Nanobody design against TsaE

The nanobody covered a patch of the tRNA threonylcarbamoyladenosine biosynthesis protein TsaE made up of the N-terminal segment, the strands near the C-terminus, and a neighbouring helix and loop. All structures and binding effects described here were computed, and none was measured.

Target sequence: MGVQEQIVYIKNEHDTEEFGMKLASSLEPGDIVALIGDLGTGKTTLTKYIAKGLGVTENIDSPTFNIVKEHKSGIIPLFHFDVYRLSSGDELLDIGADEYFYSDGVCIIEWADIVADVVPEKAKVILIEYGEKQGERIYRCIF

Starting nanobody: QVQLQESGGGLVQPGGSLRLSCAASGTDSDLLNMGWYRQAPGKERELVASILLGKKKVYAESVEGRFTISRDNVKNTLYLQMNSLKPEDTAMYYCRDWSTSSWGQGTQVTVSS

Here is the predicted structure of the unmutated complex.
């Protein structure tokens, strides 16, 4: 299996929804999605649409202060992480993150590079960058 | 801002080996999300190898088993070990830091008898 850099150009939130729904349809129990991007690039918005695709019914807000939030209303348990306030992967392991990573749920990790040392190698990585025009984004998907 | 400088290219015979280096300088270089690209004349730049989150290594099918990406955080350097080189590997090779969207200036690899 060779490297696949899939570049997805996002023009507006509808494109984010379409991408998020499509990604959700391919996720399996145990998958981890690592989101990397600067503040305001739309990591939580993408998470919202992935969650929608998994059938999650509750509102999705970034758990910046709680670190992890569990969503069990969908077809697969969703564990939504925001590690922005952490200093290292050790702090994430202290809250038991390895149990989430190796569960039958799906993990979505915002700011995953902060805790890169503990993110499993199997994680699917999406790098989110600003595009040329206001509101545009570029997703670099390296699975 | 990260500055990237590639080196280690050159002329080599088919079946030979080269080791490319990409030295990173700057205040925020951590080499977590890095890639090697190549561009042959008249062709699109293509991803050859990547290292993500400092550990996940992915290779283009055409180089898998022959090329190895690695990093040395003490020397702040990304490497591409290229073995069993073929004429079709001839290209300008670039490193990229995805975290800062930075590119190096490139190093030429030419595989010719």
């Amino acid at each position: 299996m060779g490297v696949q850099e899939q570049i997805v150009y996002i023009k507006n939130e509808h494109d984010t929804e379409e991408f998020g729904m499509k990604l959700a349809s391919s996720l399996e129990p145990g998958d981890i999605v690592a989101l990397i991007g600067d503040l305001g690039t739309g990591k939580t918005t993408l998470t919202k649409y992935i969650a929608k695709g998994l059938g999650v019914t509750e509102n999705i807000d970034s758990p910046t202060f709680n670190i992890v939030k569990e969503h069990k209303s969908g077809i697969i348990p969703l564990f939504h992480f925001d590690v922005y306030r952490l200093s290292s992967g050790d702090e994430l392991l202290d809250i038991g993150a390895d149990e989430y990573f190796y569960s039958d749920g799906v993990c979505i990790i915002e700011w995953a590079d902060i805790v890169a040392d503990v993110v499993p190698e199997k994680a699917k990585v999406i790098l989110i960058e600003y595009g040329e025009k206001q509101g545009e984004r570029i997703y670099r998907c390296i699975f | 801002q990260v500055q990237l400088q590639e080196s280690g290219g050159g002329l080599v015979q088919p079946g030979g080996s080269l080791r490319l280096s990409c030295a990173a300088s700057g205040t925020d270089s951590d080499l977590l999300n890095m890639g090697w690209y190549r561009q042959a004349p008249g062709k699109e730049r293509e991803l050859v190898a990547s290292i993500l989150l400092g550990k996940k290594k992915v290779y283009a099918e055409s180089v898998e088993g022959r090329f190895t990406i690695s990093r040395d955080n003490v020397k702040n350097t990304l490497y591409l070990q290229m073995n069993s080189l073929k004429p079709e590997d001839t290209a300008m090779y670039y490193c990229r830091d995805w975290s800062t969207s930075s590119w190096g200036q490139g190093t030429q690899v030419t595989v010719s008898s």

Numbering is sequential along each chain, with no antibody scheme. Mutations were always in the nanobody, and each variant was compared with the running best, initially the starting design.

Round 1. Lys56→Ile in CDR2 was predicted to be strongly damaging. Lys56 had hydrogen-bonded to the backbone of target Ala123 and Phe143, and the variant could not be placed reliably. Isoleucine has no side-chain donor, so those bonds may have been an important anchor.

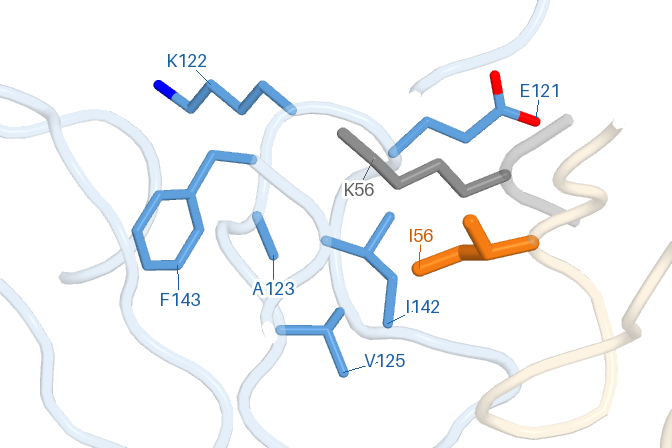
Lys56→Ile near target Ala123 and Phe143, with the old side chain gray, the new one orange and target residues blue. These views use one predicted model apiece and draw its polar contacts as dashes; some don't hold up in repeat predictions, and the text doesn't count them.

Round 2. Tyr59→Arg, also in CDR2, was predicted to be deleterious. Tyr59 had formed a backbone-to-backbone hydrogen bond with target Val3, whereas the variant's binding mode was uncertain. Arginine retains the same backbone groups, so this contact does not explain the result.

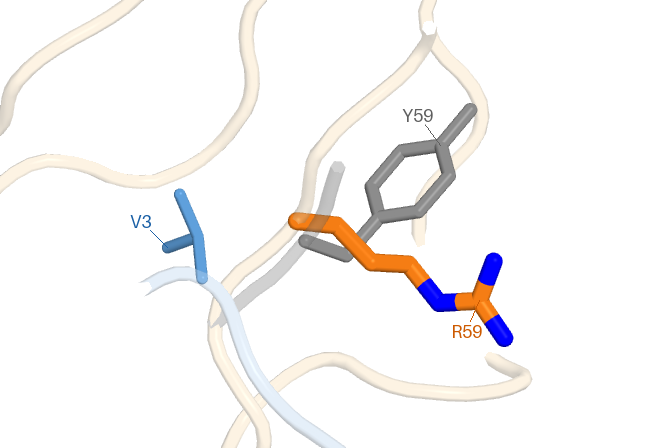
Tyr59→Arg beside target Val3, overlaid on the earlier design's pose.

Round 3. Leu32→Tyr and Asn33→Phe in CDR1, with Leu53→Ser in CDR2, were predicted to be highly damaging. The CDR1 residues had only grazed the target, while Leu53 had rested against target Ile36, Asp113, Ala116 and Val119. No dependable pose emerged. Lost hydrophobic bulk or crowding by the new rings could have been responsible.

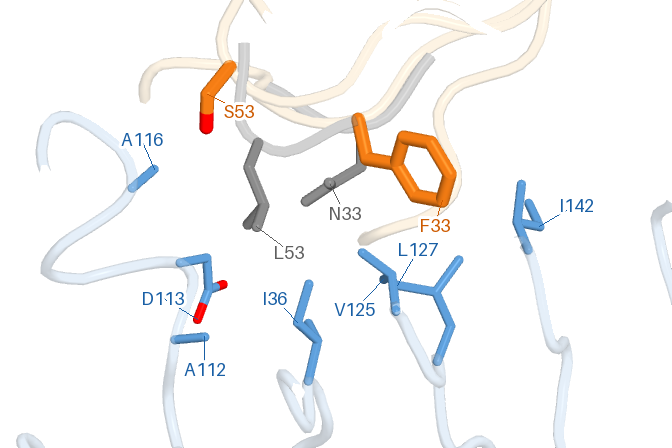
Leu53→Ser and Asn33→Phe near target Ile36, Asp113 and Ala116, overlaid on the earlier pose.

Round 4. On its own, Leu52→Gln in CDR2 was predicted to be severely deleterious. Leu52 had lain against target Val125 and Ile142, and with glutamine the complex was poorly defined. A polar amide probably suited these hydrophobic strand residues badly.

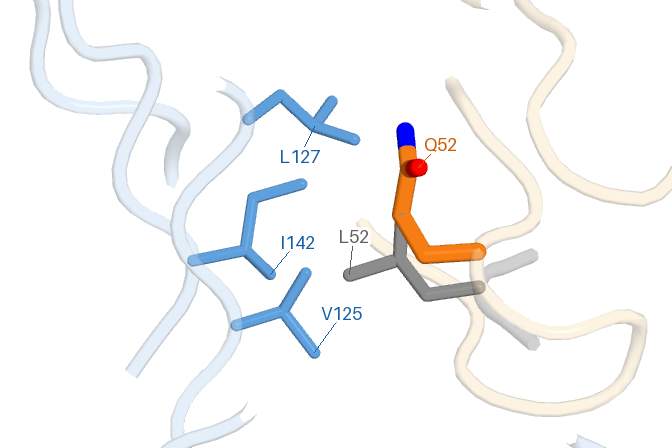
Leu52→Gln beside target Val125, Leu127 and Ile142.

Round 5. The CDR2 pair Lys56→Tyr and Val58→Met was predicted to be very damaging. It replaced both the lysine that bonded to the target backbone and the valine that touched target Val3, leaving no credible pose. The loss of Lys56 may have sufficed, as in round 1, but the methionine's effect was not isolated.

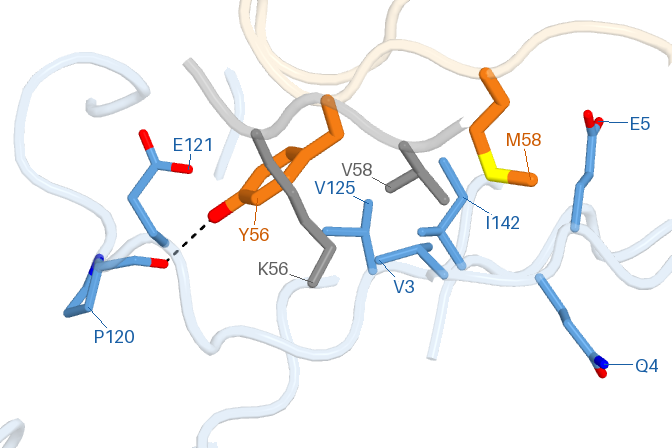
Lys56→Tyr and Val58→Met near target Val3, Glu121 and Ile142.

Round 6. Together, Leu32→Phe, Val58→Ile and the CDR3 mutation Arg96→Asn were predicted to be strongly deleterious. Leu32 had brushed target Asp113 and Ala116, Val58 had met target Val3, and Arg96 had sat near the like charge of target Arg140. Despite removing that possible repulsion, the variant had no reliable placement, and no single mutation could be blamed.

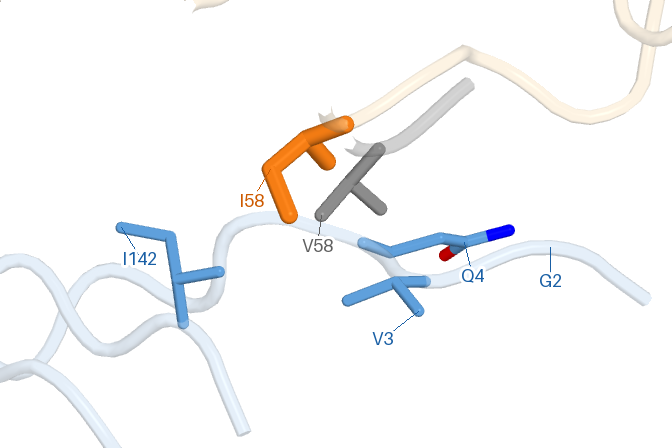
Val58→Ile near target Val3, Gln4 and Ile142.

Round 7. Asn33→Phe, Lys56→Ile and the CDR3 mutation Ser101→Lys were predicted to be heavily damaging. Asn33 had made only slight contact with target Ile36 and Asp113, as had Ser101 with target Glu129. The pose was again unresolved. Since Lys56→Ile was damaging alone, this round revealed little about the other mutations.

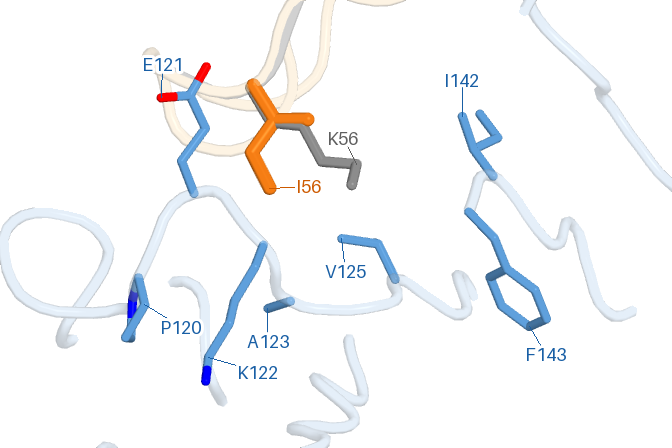
Lys56→Ile near target Ala123 and Phe143, overlaid on the earlier pose.

Round 8. Combining Leu53→Ile with Tyr59→Lys was predicted to be highly deleterious, and no trustworthy complex was obtained. Isoleucine branches closer to the backbone than leucine and may have fitted poorly between target Ile36 and the helix. However, position 59 also received a positive charge, as in round 2, so the cause remained ambiguous.

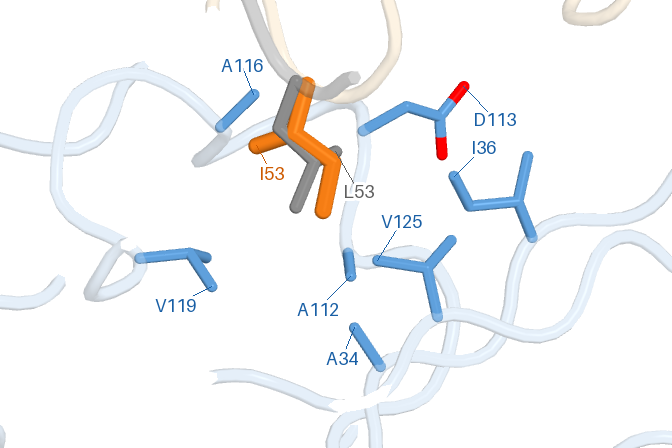
Leu53→Ile among target Ile36, Asp113, Ala116 and Val119.

Round 9. Val58→Gln was predicted to be strongly beneficial and gave a new running best. Glutamine kept the contact with target Val3 and added a hydrogen bond to the backbone of target Phe143, although Leu53 lost touch with target Ile36. A polar group within reach of the target's chain ends plausibly accounted for the gain.

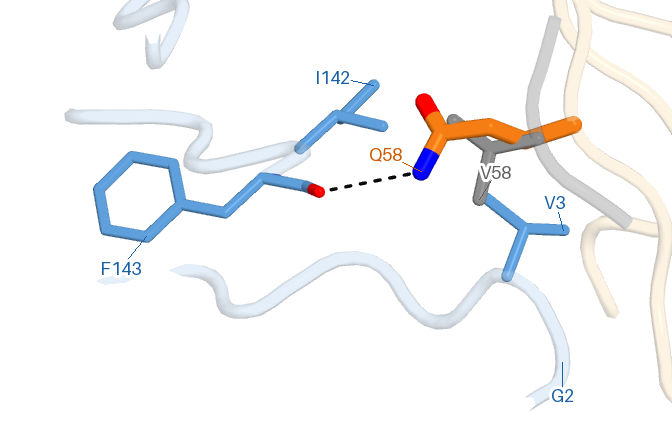
Val58→Gln beside target Val3, Ile142 and Phe143.

Round 10. The CDR3 mutations Trp98→His, Ser99→Leu and Ser101→Gln were jointly predicted to be advantageous, and all were carried forward. His98 kept the tryptophan's contacts with target Leu127 and Arg140 but not Ile142. Leu99 reached target Gly37, where serine had made no lasting contact. Gln101 lay more fully against target Glu129 and hydrogen-bonded to the backbone of target Tyr130.

Elsewhere, framework Tyr37 switched its hydrogen bond from target Glu5 to Arg140, Ser50 bonded to Glu5 instead, Asn33 settled against target Ile36, and Lys55 lost its bond to target Asp117. Broader CDR3 coverage may have helped, but no mutation could be credited individually.

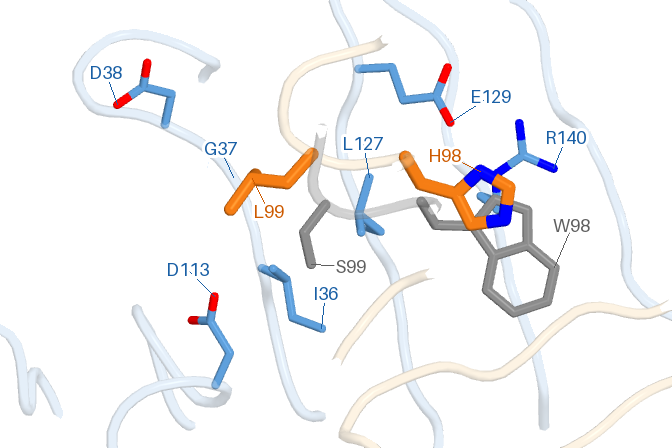
Trp98→His and Ser99→Leu near target Gly37, Leu127 and Arg140.

Round 11. Asn33→Arg was predicted to be severely damaging. Asparagine had fitted against target Ile36 and Leu127, whereas arginine only skimmed them and target Asp113. Other contacts vanished, including the bond from Ser50 to target Glu5. The long, charged side chain probably fitted this hydrophobic spot poorly.

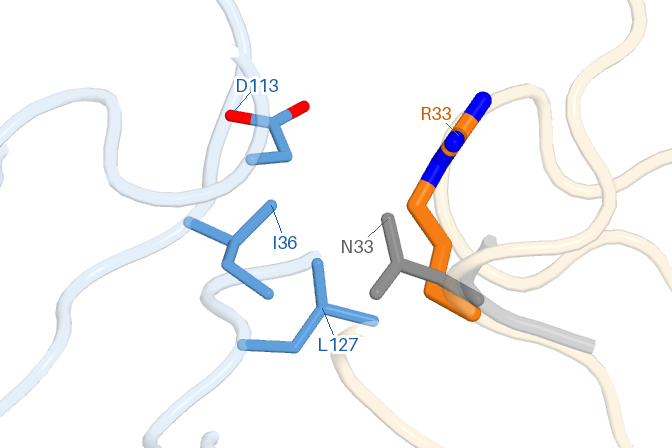
Asn33→Arg near target Ile36, Asp113 and Leu127.

Round 12. Tyr59→Phe was predicted to be neutral and was not kept. Tyrosine had by then only brushed target Gln4, and phenylalanine made no persistent contact, while Gln58 gained a hydrogen bond to the backbone of target Glu5. The hydroxyl therefore appeared dispensable.

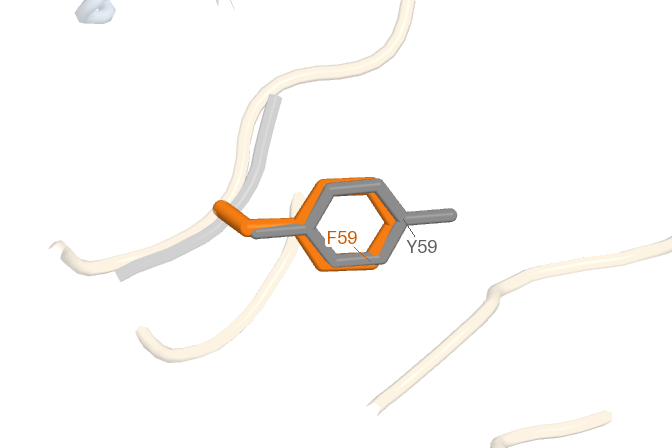
Tyr59→Phe, with no target residue close enough to be drawn.

Round 13. Gln58→Leu with Leu99→Ala was predicted to be deleterious. In the running best, Gln58 hydrogen-bonded to the backbone of target Val3 and touched target Gln4, Glu5 and Ile142; leucine retained only Ile142. Ala99 no longer reached target Gly37, and Asn33 lost target Ile36. Either mutation could have contributed.

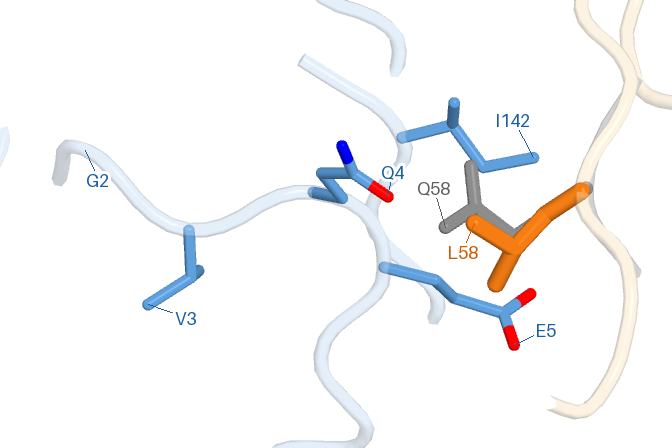
Gln58→Leu near target Val3, Gln4, Glu5 and Ile142.

Round 14. For Arg96→His, the effect was predicted to be damaging. Although close to target Arg140, Arg96 formed a salt bridge with target Glu129 in the running best. Histidine, shorter and mostly uncharged, made no stable contact, and Gln101 also lost Glu129. Contacts gained at the target's N-terminus did not compensate, suggesting that the salt bridge outweighed the nearby repulsion.

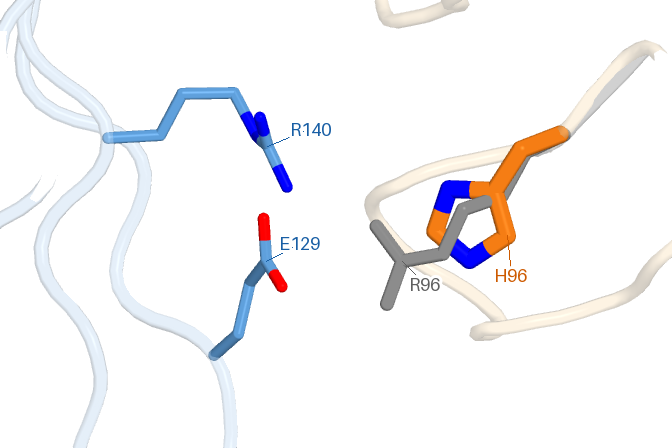
Arg96→His near target Glu129 and Arg140.

Round 15. Gln58→Thr with Tyr59→Phe was predicted to be beneficial, and both were kept. Threonine gave up the hydrogen bond to target Val3 but nestled against Val3, Gln4, Glu5 and Ile142, while Phe59 only grazed Val3 and Gln4. Because Tyr59→Phe alone had been neutral, threonine was the likelier source of the gain, perhaps through a compact fit that retained a polar group.

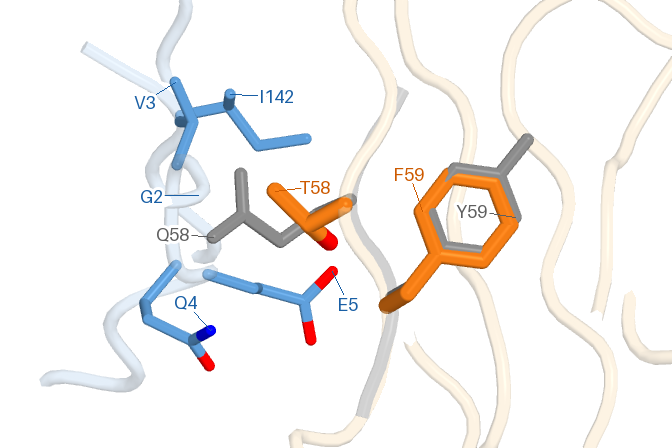
Gln58→Thr and Tyr59→Phe near target Val3, Gln4, Glu5 and Ile142.

The round 15 design was the best overall. It carried Val58→Thr, Tyr59→Phe, Trp98→His, Ser99→Leu and Ser101→Gln, had a confidently modelled interface, and was predicted to bind far better than the starting design.

Final nanobody: QVQLQESGGGLVQPGGSLRLSCAASGTDSDLLNMGWYRQAPGKERELVASILLGKKKTFAESVEGRFTISRDNVKNTLYLQMNSLKPEDTAMYYCRDHLTQSWGQGTQVTVSS

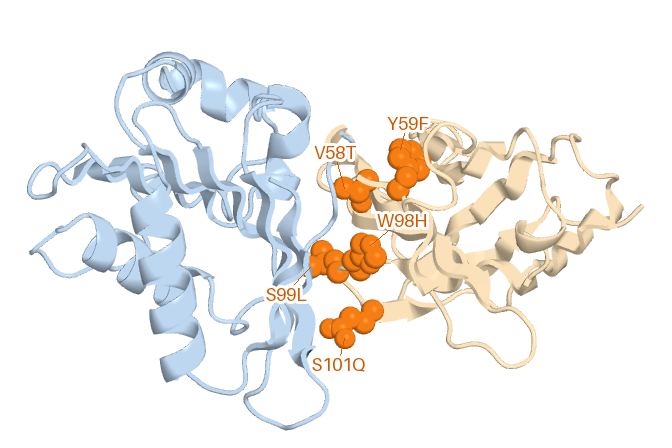
The final complex, with TsaE pale blue, the nanobody pale orange and side chains that differ from the start as orange spheres.

Overall, the predictions favored a binder anchored through CDR2. Leu52 covered the hydrophobic strand residues around target Val125 and Ile142, and Leu53 sat between target Ile36 and the helix, though it was never mutated alone. Lys55 and Lys56 supplied hydrogen bonds to the target backbone between Ala116 and Ala123. Position 58 did best with an uncharged polar side chain, glutamine or especially threonine, against the target's N-terminal segment, and position 59 accepted tyrosine or phenylalanine.

In CDR3, the predictions favored Arg96 for its salt bridge to target Glu129, along with His98, Leu99 and Gln101 as a set spanning target Gly37, Leu127, Glu129, Tyr130 and Arg140. They argued against a polar amide at 52, replacing Lys56 or Arg96, a positive charge at 59, and a bulky side chain such as arginine at 33.